Mutating a nanobody against gamma-glutamylcyclotransferase

The surface in question belongs to gamma-glutamylcyclotransferase from a Vulcanimicrobiota bacterium, and is made of helices with neighbouring strands and loops. The binder is a nanobody of 117 residues. All structures and outcomes here are computed, not measured.

Target sequence, possibly a single domain: MAASSAAFVDSVFVYGLLKRGFSLHHHMAQGVFAGTATVQGALCSVGQYPGLVEGAGMVRGEVYRFADIAIALEVLDEIEEYDPSNPEQSEFVRRVRPATFDADKRVVQAWCYVYNRDTKGLAPIKPGVWEQPSP

Starting nanobody: QVQLQESGGGLVQPGGSLRLSCAASGFTSSNRLMRWYRQAPGEEREFVAFILKSGSTTNYADSVKGRFTISRDNGKNTLYLQMNSLKPEDTAVYFCVAPEPKKWDSWGQGTQVTVSS

Predicted structure:
Amino acid sequence: MAASSAAFVDSVFVYGLLKRGFSLHHHMAQGVFAGTATVQGALCSVGQYPGLVEGAGMVRGEVYRFADIAIALEVLDEIEEYDPSNPEQSEFVRRVRPATFDADKRVVQAWCYVYNRDTKGLAPIKPGVWEQPSP
Amino acid sequence: QVQLQESGGGLVQPGGSLRLSCAASGFTSSNRLMRWYRQAPGEEREFVAFILKSGSTTNYADSVKGRFTISRDNGKNTLYLQMNSLKPEDTAVYFCVAPEPKKWDSWGQGTQVTVSS
Repeated sequence: MAASSAAFVDSVFVYGLLKRGFSLHHHMAQGVFAGTATVQGALCSVGQYPGLVEGAGMVRGEVYRFADIAIALEVLDEIEEYDPSNPEQSEFVRRVRPATFDADKRVVQAWCYVYNRDTKGLAPIKPGVWEQPSP
Repeated sequence: QVQLQESGGGLVQPGGSLRLSCAASGFTSSNRLMRWYRQAPGEEREFVAFILKSGSTTNYADSVKGRFTISRDNGKNTLYLQMNSLKPEDTAVYFCVAPEPKKWDSWGQGTQVTVSS
């Protein structure tokens, strides 16, 4: 058996509709919840969902670990509308970012879907957390 | 608007086979993963299988692995579930499901499968 020696990132950081309690969370069913965490950056409101962009702040979310990360990313790419054969035309693109767990401050590398469109005119989301609308 | 219509359910004896179909319409793109879920009387809906848009990648719940096969015909916008070696615990309403990207999932009305024991 020939095995690849390349290191693979098997964790995914989610900050929007894939989080627990949000409308698309069931797409994370094949992953194992690893904990709440932060990544460096900022959130912008992209209508009914957030977009992660570059920034000096902290974005709060959740890390999931997948036994078969390749299958997981194929699923999530379809959900996030990322086309790896045409990344420049994708609304979101996949990037690896360090994620810091809230509980023990341990850092893991995790896949994140980063907003890939012009942010001019988009409202910032402070404090970097996407929450359900309150009445 | 995506519309999903399941068919092919029925009454079958243990050990028998059924093939479910799900006709999909209203897609503006063929870029959709598809899933089967089922709901037994008094139970919550449970995942059965998924297939990616190309048909090249599939996944199954442990309870059906080796007995059920998901497939699709993108030319006909149709999703299939071949169910073999059926057991009484497979009795349920079976639903096909397609996501609306960044929004919600669309669900069919379901088709009843009854495995008599």

Numbering runs sequentially along each chain, not by an antibody scheme. Residues are the nanobody's unless identified as the target's. Each mutant is made from, and compared with, the baseline, meaning the best design so far. The first baseline is the starting nanobody, which cannot be placed reliably on the target.

1. Q: Is the mutant with lysine in place of Ser54, in CDR2, predicted to be the better binder? A: No, it is predicted to be comparable, and serine stays. The mutation adds length and positive charge, but neither version settles into a dependable position on the target.

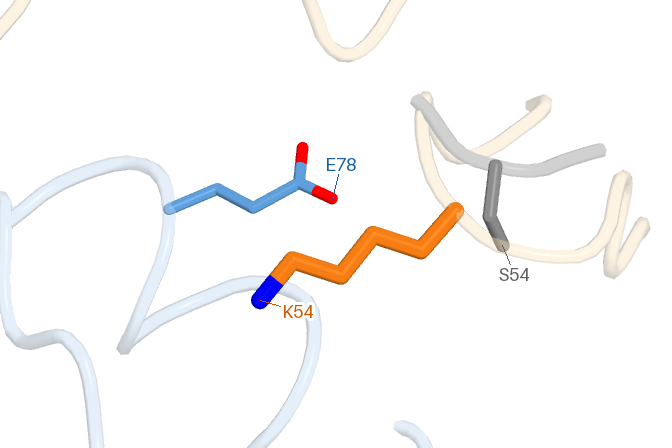
Lysine in place of Ser54, with target Glu78; in the close-ups the old side chain is gray, the new one orange and target residues blue. The close-ups each come from a single predicted structure, whose polar contacts are dashed; the discussion ignores those that don't recur across predictions.

2. Q: Does alanine in place of Leu52, in CDR2, weaken or strengthen the predicted association? A: It weakens it, so leucine is kept. Losing hydrophobic surface may be the cost, though there are no trustworthy contacts to confirm this.

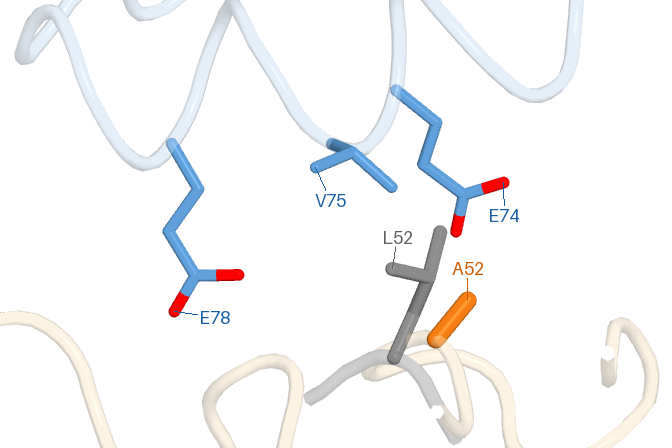
Alanine in place of Leu52, with target Glu74, Val75 and Glu78.

3. Q: Does isoleucine in place of Lys53, in CDR2, improve predicted binding? A: No, it makes it worse and is dropped. A flexible, charged side chain becomes branched and nonpolar, but how either meets the target is unresolved.

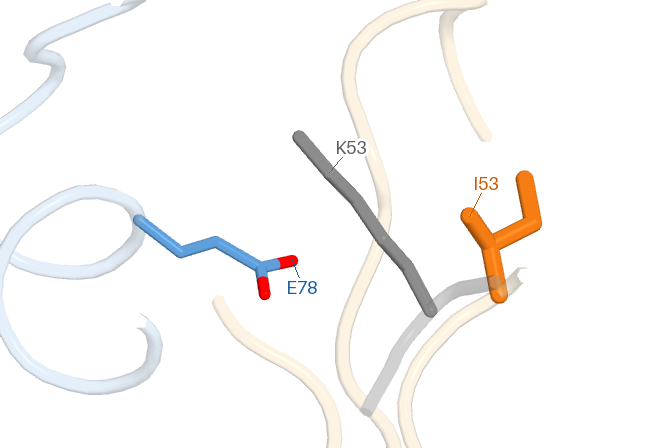
Isoleucine in place of Lys53, with target Glu78.

4. Q: What consequence do lysine in place of Arg35 (CDR1), tyrosine in place of Phe50 and phenylalanine in place of Leu52 (both CDR2) have for binding? A: Predicted binding becomes weaker, and none is kept. With simultaneous mutations and no reliable placement, the loss cannot be assigned to any one.

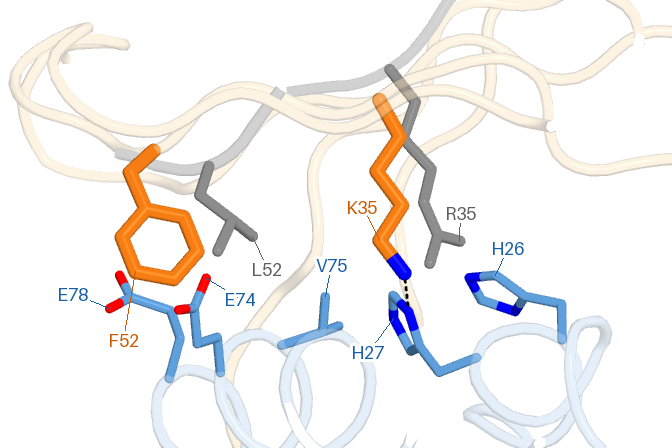
Lysine in place of Arg35 and phenylalanine in place of Leu52, with target His26, His27, Glu74, Val75 and Glu78.

5. Q: Would the mutant with arginine in place of Lys53 outcompete the baseline? A: Plausibly not; they are predicted to be evenly matched, and lysine remains. Since arginine is tolerated and isoleucine is not, a long, positive side chain may suit this position, although the binding geometry is still uncertain.

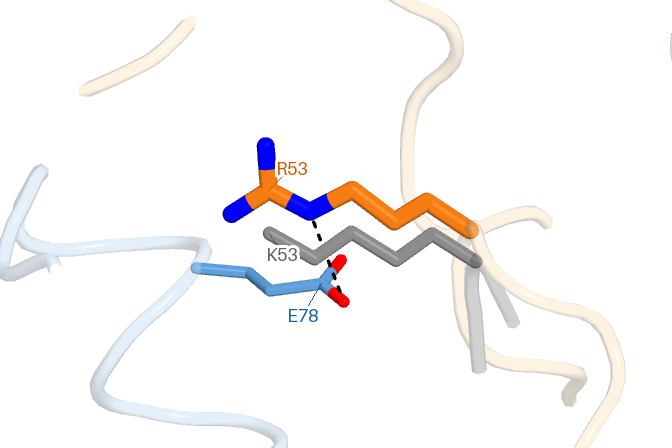
Arginine in place of Lys53, with target Glu78.

6. Q: Is the mutant with tyrosine in place of Leu33, in CDR1, predicted to bind better? A: No, about the same, so the baseline stands. The aromatic ring brings no evident benefit and leaves the placement unsettled.

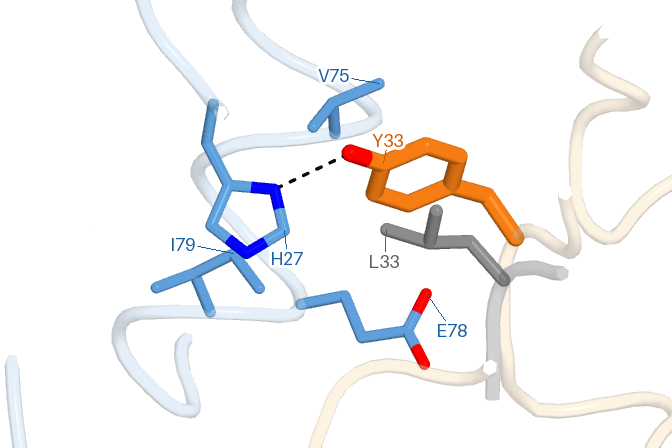
Tyrosine in place of Leu33, with target His27, Val75, Glu78 and Ile79.

7. Q: Does tyrosine in place of Phe50, on its own, weaken or strengthen the modelled association? A: It weakens it and is discarded. Adding a hydroxyl to an already large ring is unfavorable even without the other mutations of mutant 4, though no dependable contacts show why.

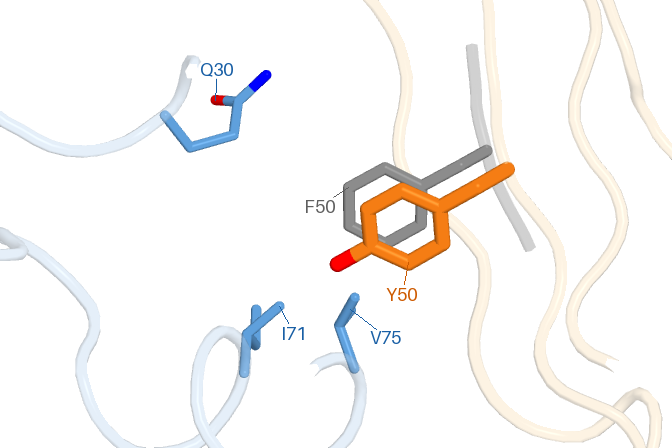
Tyrosine in place of Phe50, with target Gln30, Ile71 and Val75.

8. Q: Do glutamate in place of Leu33, isoleucine in place of Leu52 and proline in place of Asp105 (CDR3) improve binding? A: No, predicted binding is worse, and the set is dropped. Charge, branching and backbone freedom change together, with no credible model of the complex to separate their effects.

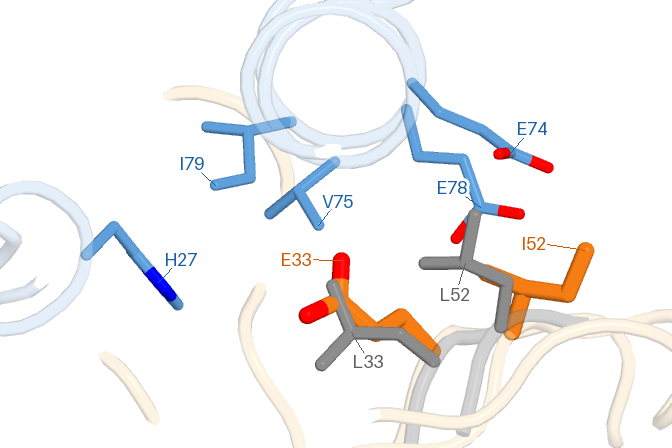
Glutamate in place of Leu33 and isoleucine in place of Leu52, with target His27, Glu74, Val75, Glu78 and Ile79.

9. Q: What does tryptophan in place of Lys102, in CDR3, do to binding? A: Binding is predicted to weaken, so lysine stays. Lost charge or added bulk could be responsible, but the nanobody's position remains too uncertain to say.

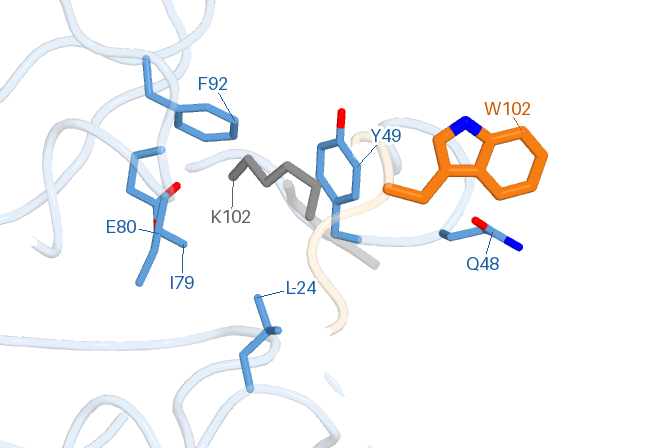
Tryptophan in place of Lys102, with target Leu24, Gln48, Tyr49, Ile79, Glu80 and Phe92.

10. Q: Would the mutant with threonine in place of Phe50 outcompete the baseline? A: Yes, it is predicted to, and it becomes the baseline. The nanobody now takes a well-defined position, in which Thr50 only grazes the target's Val75. Given tyrosine's result, the likely benefit is that a smaller side chain lets neighbouring residues settle against the target.

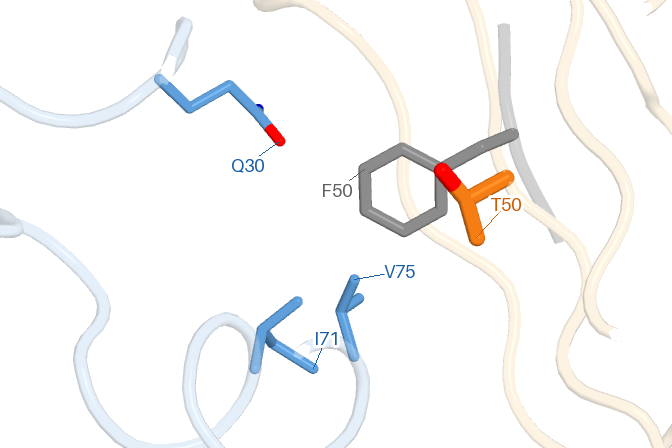
Threonine in place of Phe50, with target Gln30, Ile71 and Val75.

11. Q: Is the mutant with asparagine in place of Leu52, valine in place of Lys53 and threonine in place of Pro99 (CDR3) predicted to bind better? A: No, far worse, and it is rejected. In the baseline, Leu52 rests against the target's helical Glu74, Val75 and Glu78. Lys53 lies against that same Glu78, with a backbone hydrogen bond, and Pro99 meets the target's His27 and Ile79. The mutant loses its defined placement, perhaps because nonpolar contacts turn polar and a positive charge leaves an acidic patch, but no single cause is isolated.

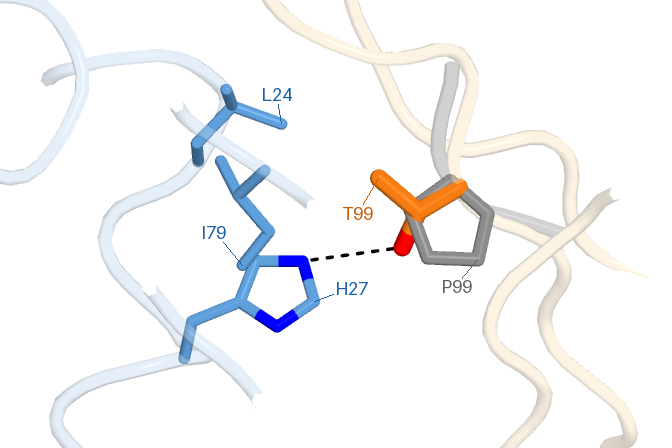
Threonine in place of Pro99, with target Leu24, His27 and Ile79.

12. Q: Do lysine in place of Leu33, lysine in place of Ser54 and asparagine in place of Lys102 weaken or strengthen the association? A: They greatly weaken it in the prediction, and none is kept. In the baseline, Leu33 covers the target's Val75 and Glu78, while Ser54 just brushes that glutamate. Lys102 lies against the target's Tyr49 and Phe92, forms a salt bridge with its Glu80, and shares a backbone hydrogen bond with its Ile79. The mutant can no longer be placed reliably. Lys54 alone was neutral earlier, which casts suspicion on the other mutations.

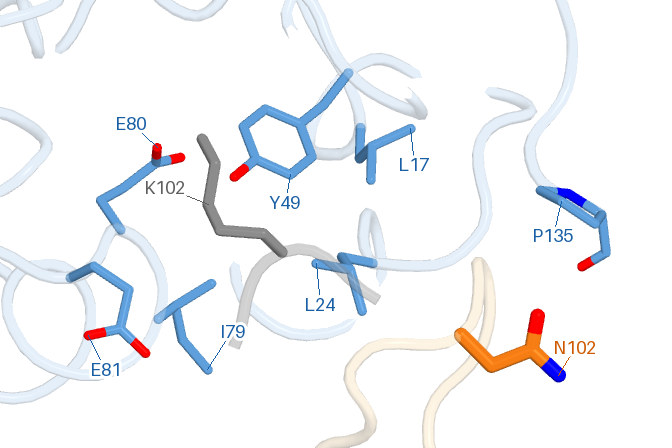
Asparagine in place of Lys102, laid onto the earlier design's pose, with target Leu17, Leu24, Tyr49, Ile79, Glu80, Glu81 and Pro135.

13. Q: Does leucine in place of Pro99 improve binding? A: Yes, the predicted gain is large, and this is the new baseline. Proline touches the target's His27 and Ile79, whereas leucine keeps only Ile79, so the direct contacts do not explain the gain. However, CDR3 rearranges. Pro101 leaves the target's Glu81, Lys102 loses its close contact with the target's Tyr49 and its backbone bond to Ile79, and Lys103 moves onto the target's Leu24, Tyr49 and Glu80. Replacing rigid proline while staying hydrophobic may allow a better-fitting loop.

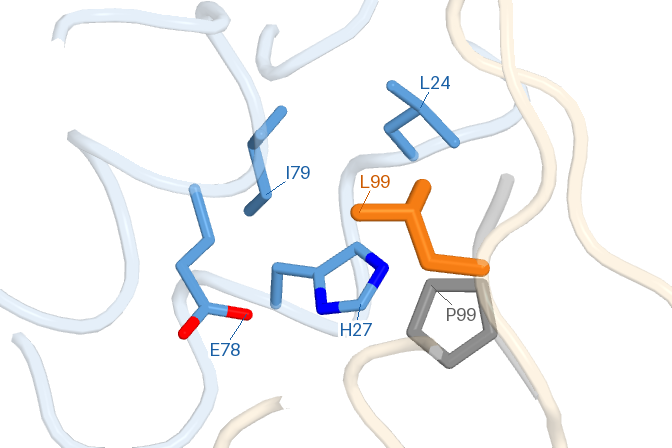
Leucine in place of Pro99, with target Leu24, His27, Glu78 and Ile79.

14. Q: What follows from phenylalanine in place of Thr50, alanine in place of Lys53 and glutamate in place of Asp105? A: Predicted binding becomes weaker, and the baseline holds. Phe50 presses on the target's Ile71 and Val75, where threonine hardly reaches Val75. Ala53 keeps the backbone bond to the target's Glu78 but loses the packing. Glu105 retains aspartate's hydrogen bonds to the target's His26 and His27 and adds contact with its Leu24 and His26. Elsewhere, Leu33 leaves the target's Val75 and Glu78, and Tyr60 loses a backbone hydrogen bond to the target's Gln30. Crowding by the ring would fit the earlier results, but is not isolated here.

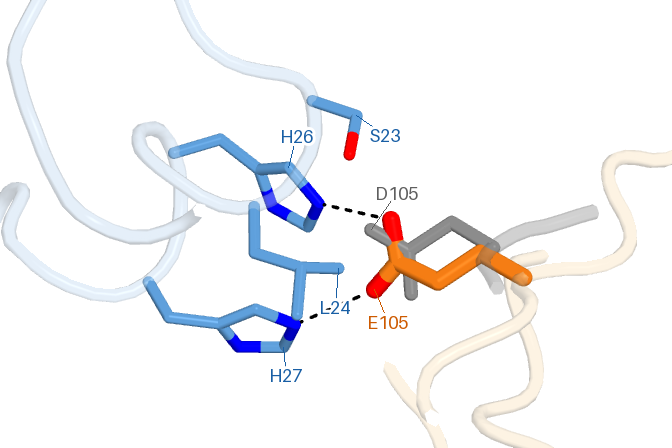
Glutamate in place of Asp105, with target Ser23, Leu24, His26 and His27.

15. Q: Would the mutant with arginine in place of Lys102 outcompete the baseline? A: Plausibly not; the prediction has them level, so lysine stays. Lysine now only skims the target's Tyr49, Glu81 and Glu91. Arginine keeps the charge and lies more fully against that tyrosine, to no evident advantage.

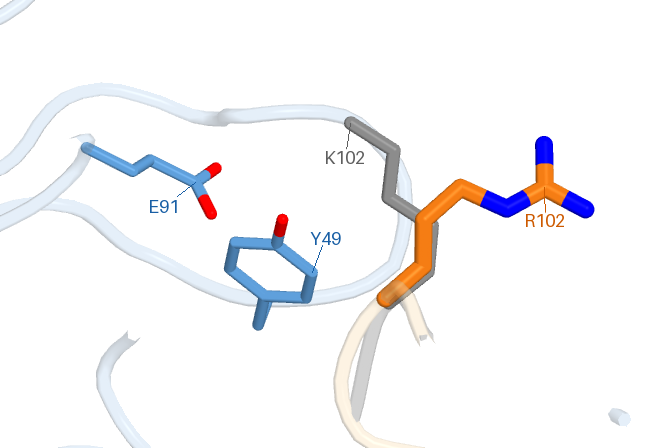
Arginine in place of Lys102, with target Tyr49 and Glu91.

16. Q: Is the mutant with lysine in place of Ser54, lysine in place of Thr57 (CDR2) and arginine in place of Lys102 predicted to bind better? A: Yes, and all are carried forward. Lys54 makes a backbone hydrogen bond to the target's Glu78, which serine only brushes. Lys57 replaces threonine's hydrogen bond to the target's Glu74 with packing and a salt bridge. Arg102 stays peripheral, lightly touching the target's Val46 and Tyr49, and Leu33 loses contact with the target's Glu78. The new salt bridge is a plausible contributor, since the other mutations were neutral singly, but Lys57 is never tested alone.

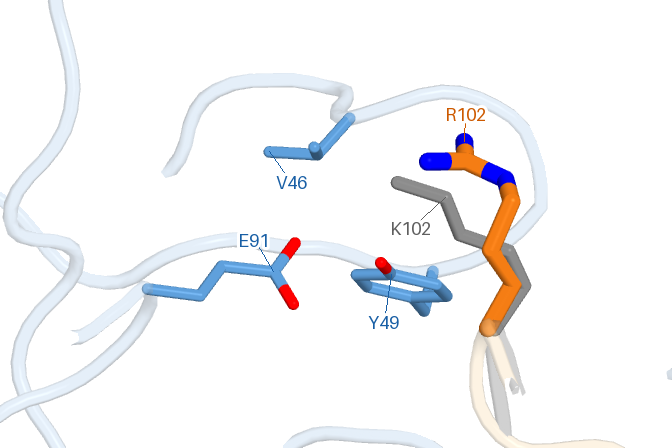
Arginine in place of Lys102, with target Val46, Tyr49 and Glu91.

The best design overall is mutant 16, carrying Thr50, Lys54, Lys57, Leu99 and Arg102. It is predicted to bind far better than the start, with a confidently modelled interface.

Final nanobody: QVQLQESGGGLVQPGGSLRLSCAASGFTSSNRLMRWYRQAPGEEREFVATILKKGSKTNYADSVKGRFTISRDNGKNTLYLQMNSLKPEDTAVYFCVALEPRKWDSWGQGTQVTVSS

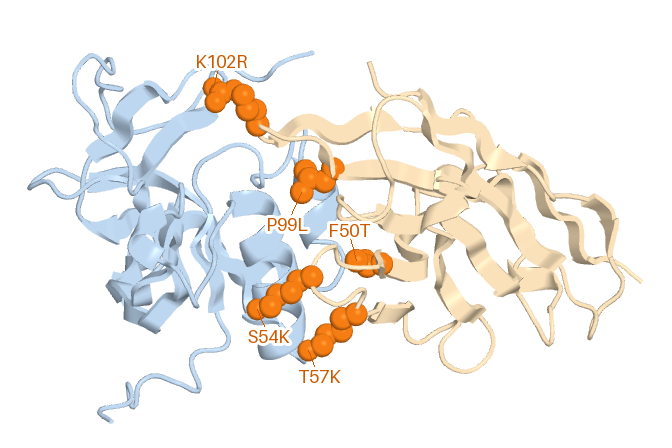
The final complex, with the target pale blue, the nanobody pale orange and side chains that differ from the start as orange spheres.

What does this target want? The predictions favor hydrophobic side chains against its helical Val75 and Ile79, supplied by Leu33, Leu52 and Leu99. They favor lysines by its acidic residues: Lys57 pairs with the target's Glu74, while Lys53 and Lys54 make backbone hydrogen bonds to its Glu78. Lys103 pairs with the target's Glu80 and lies against its Leu17, Leu24, Tyr49 and Phe92.

The target's His26 and His27 take hydrogen-bonding partners, here Arg35, Asp105 and framework Tyr37, with Trp107 also resting on His26. Asn59 and framework Phe47 cover the target's Gln30.

The predictions favor a small side chain at nanobody position 50 and leucine over proline at 99. They disfavor an aromatic ring at 50, alanine at 52, isoleucine at 53 and, at least in the starting design, tryptophan at 102.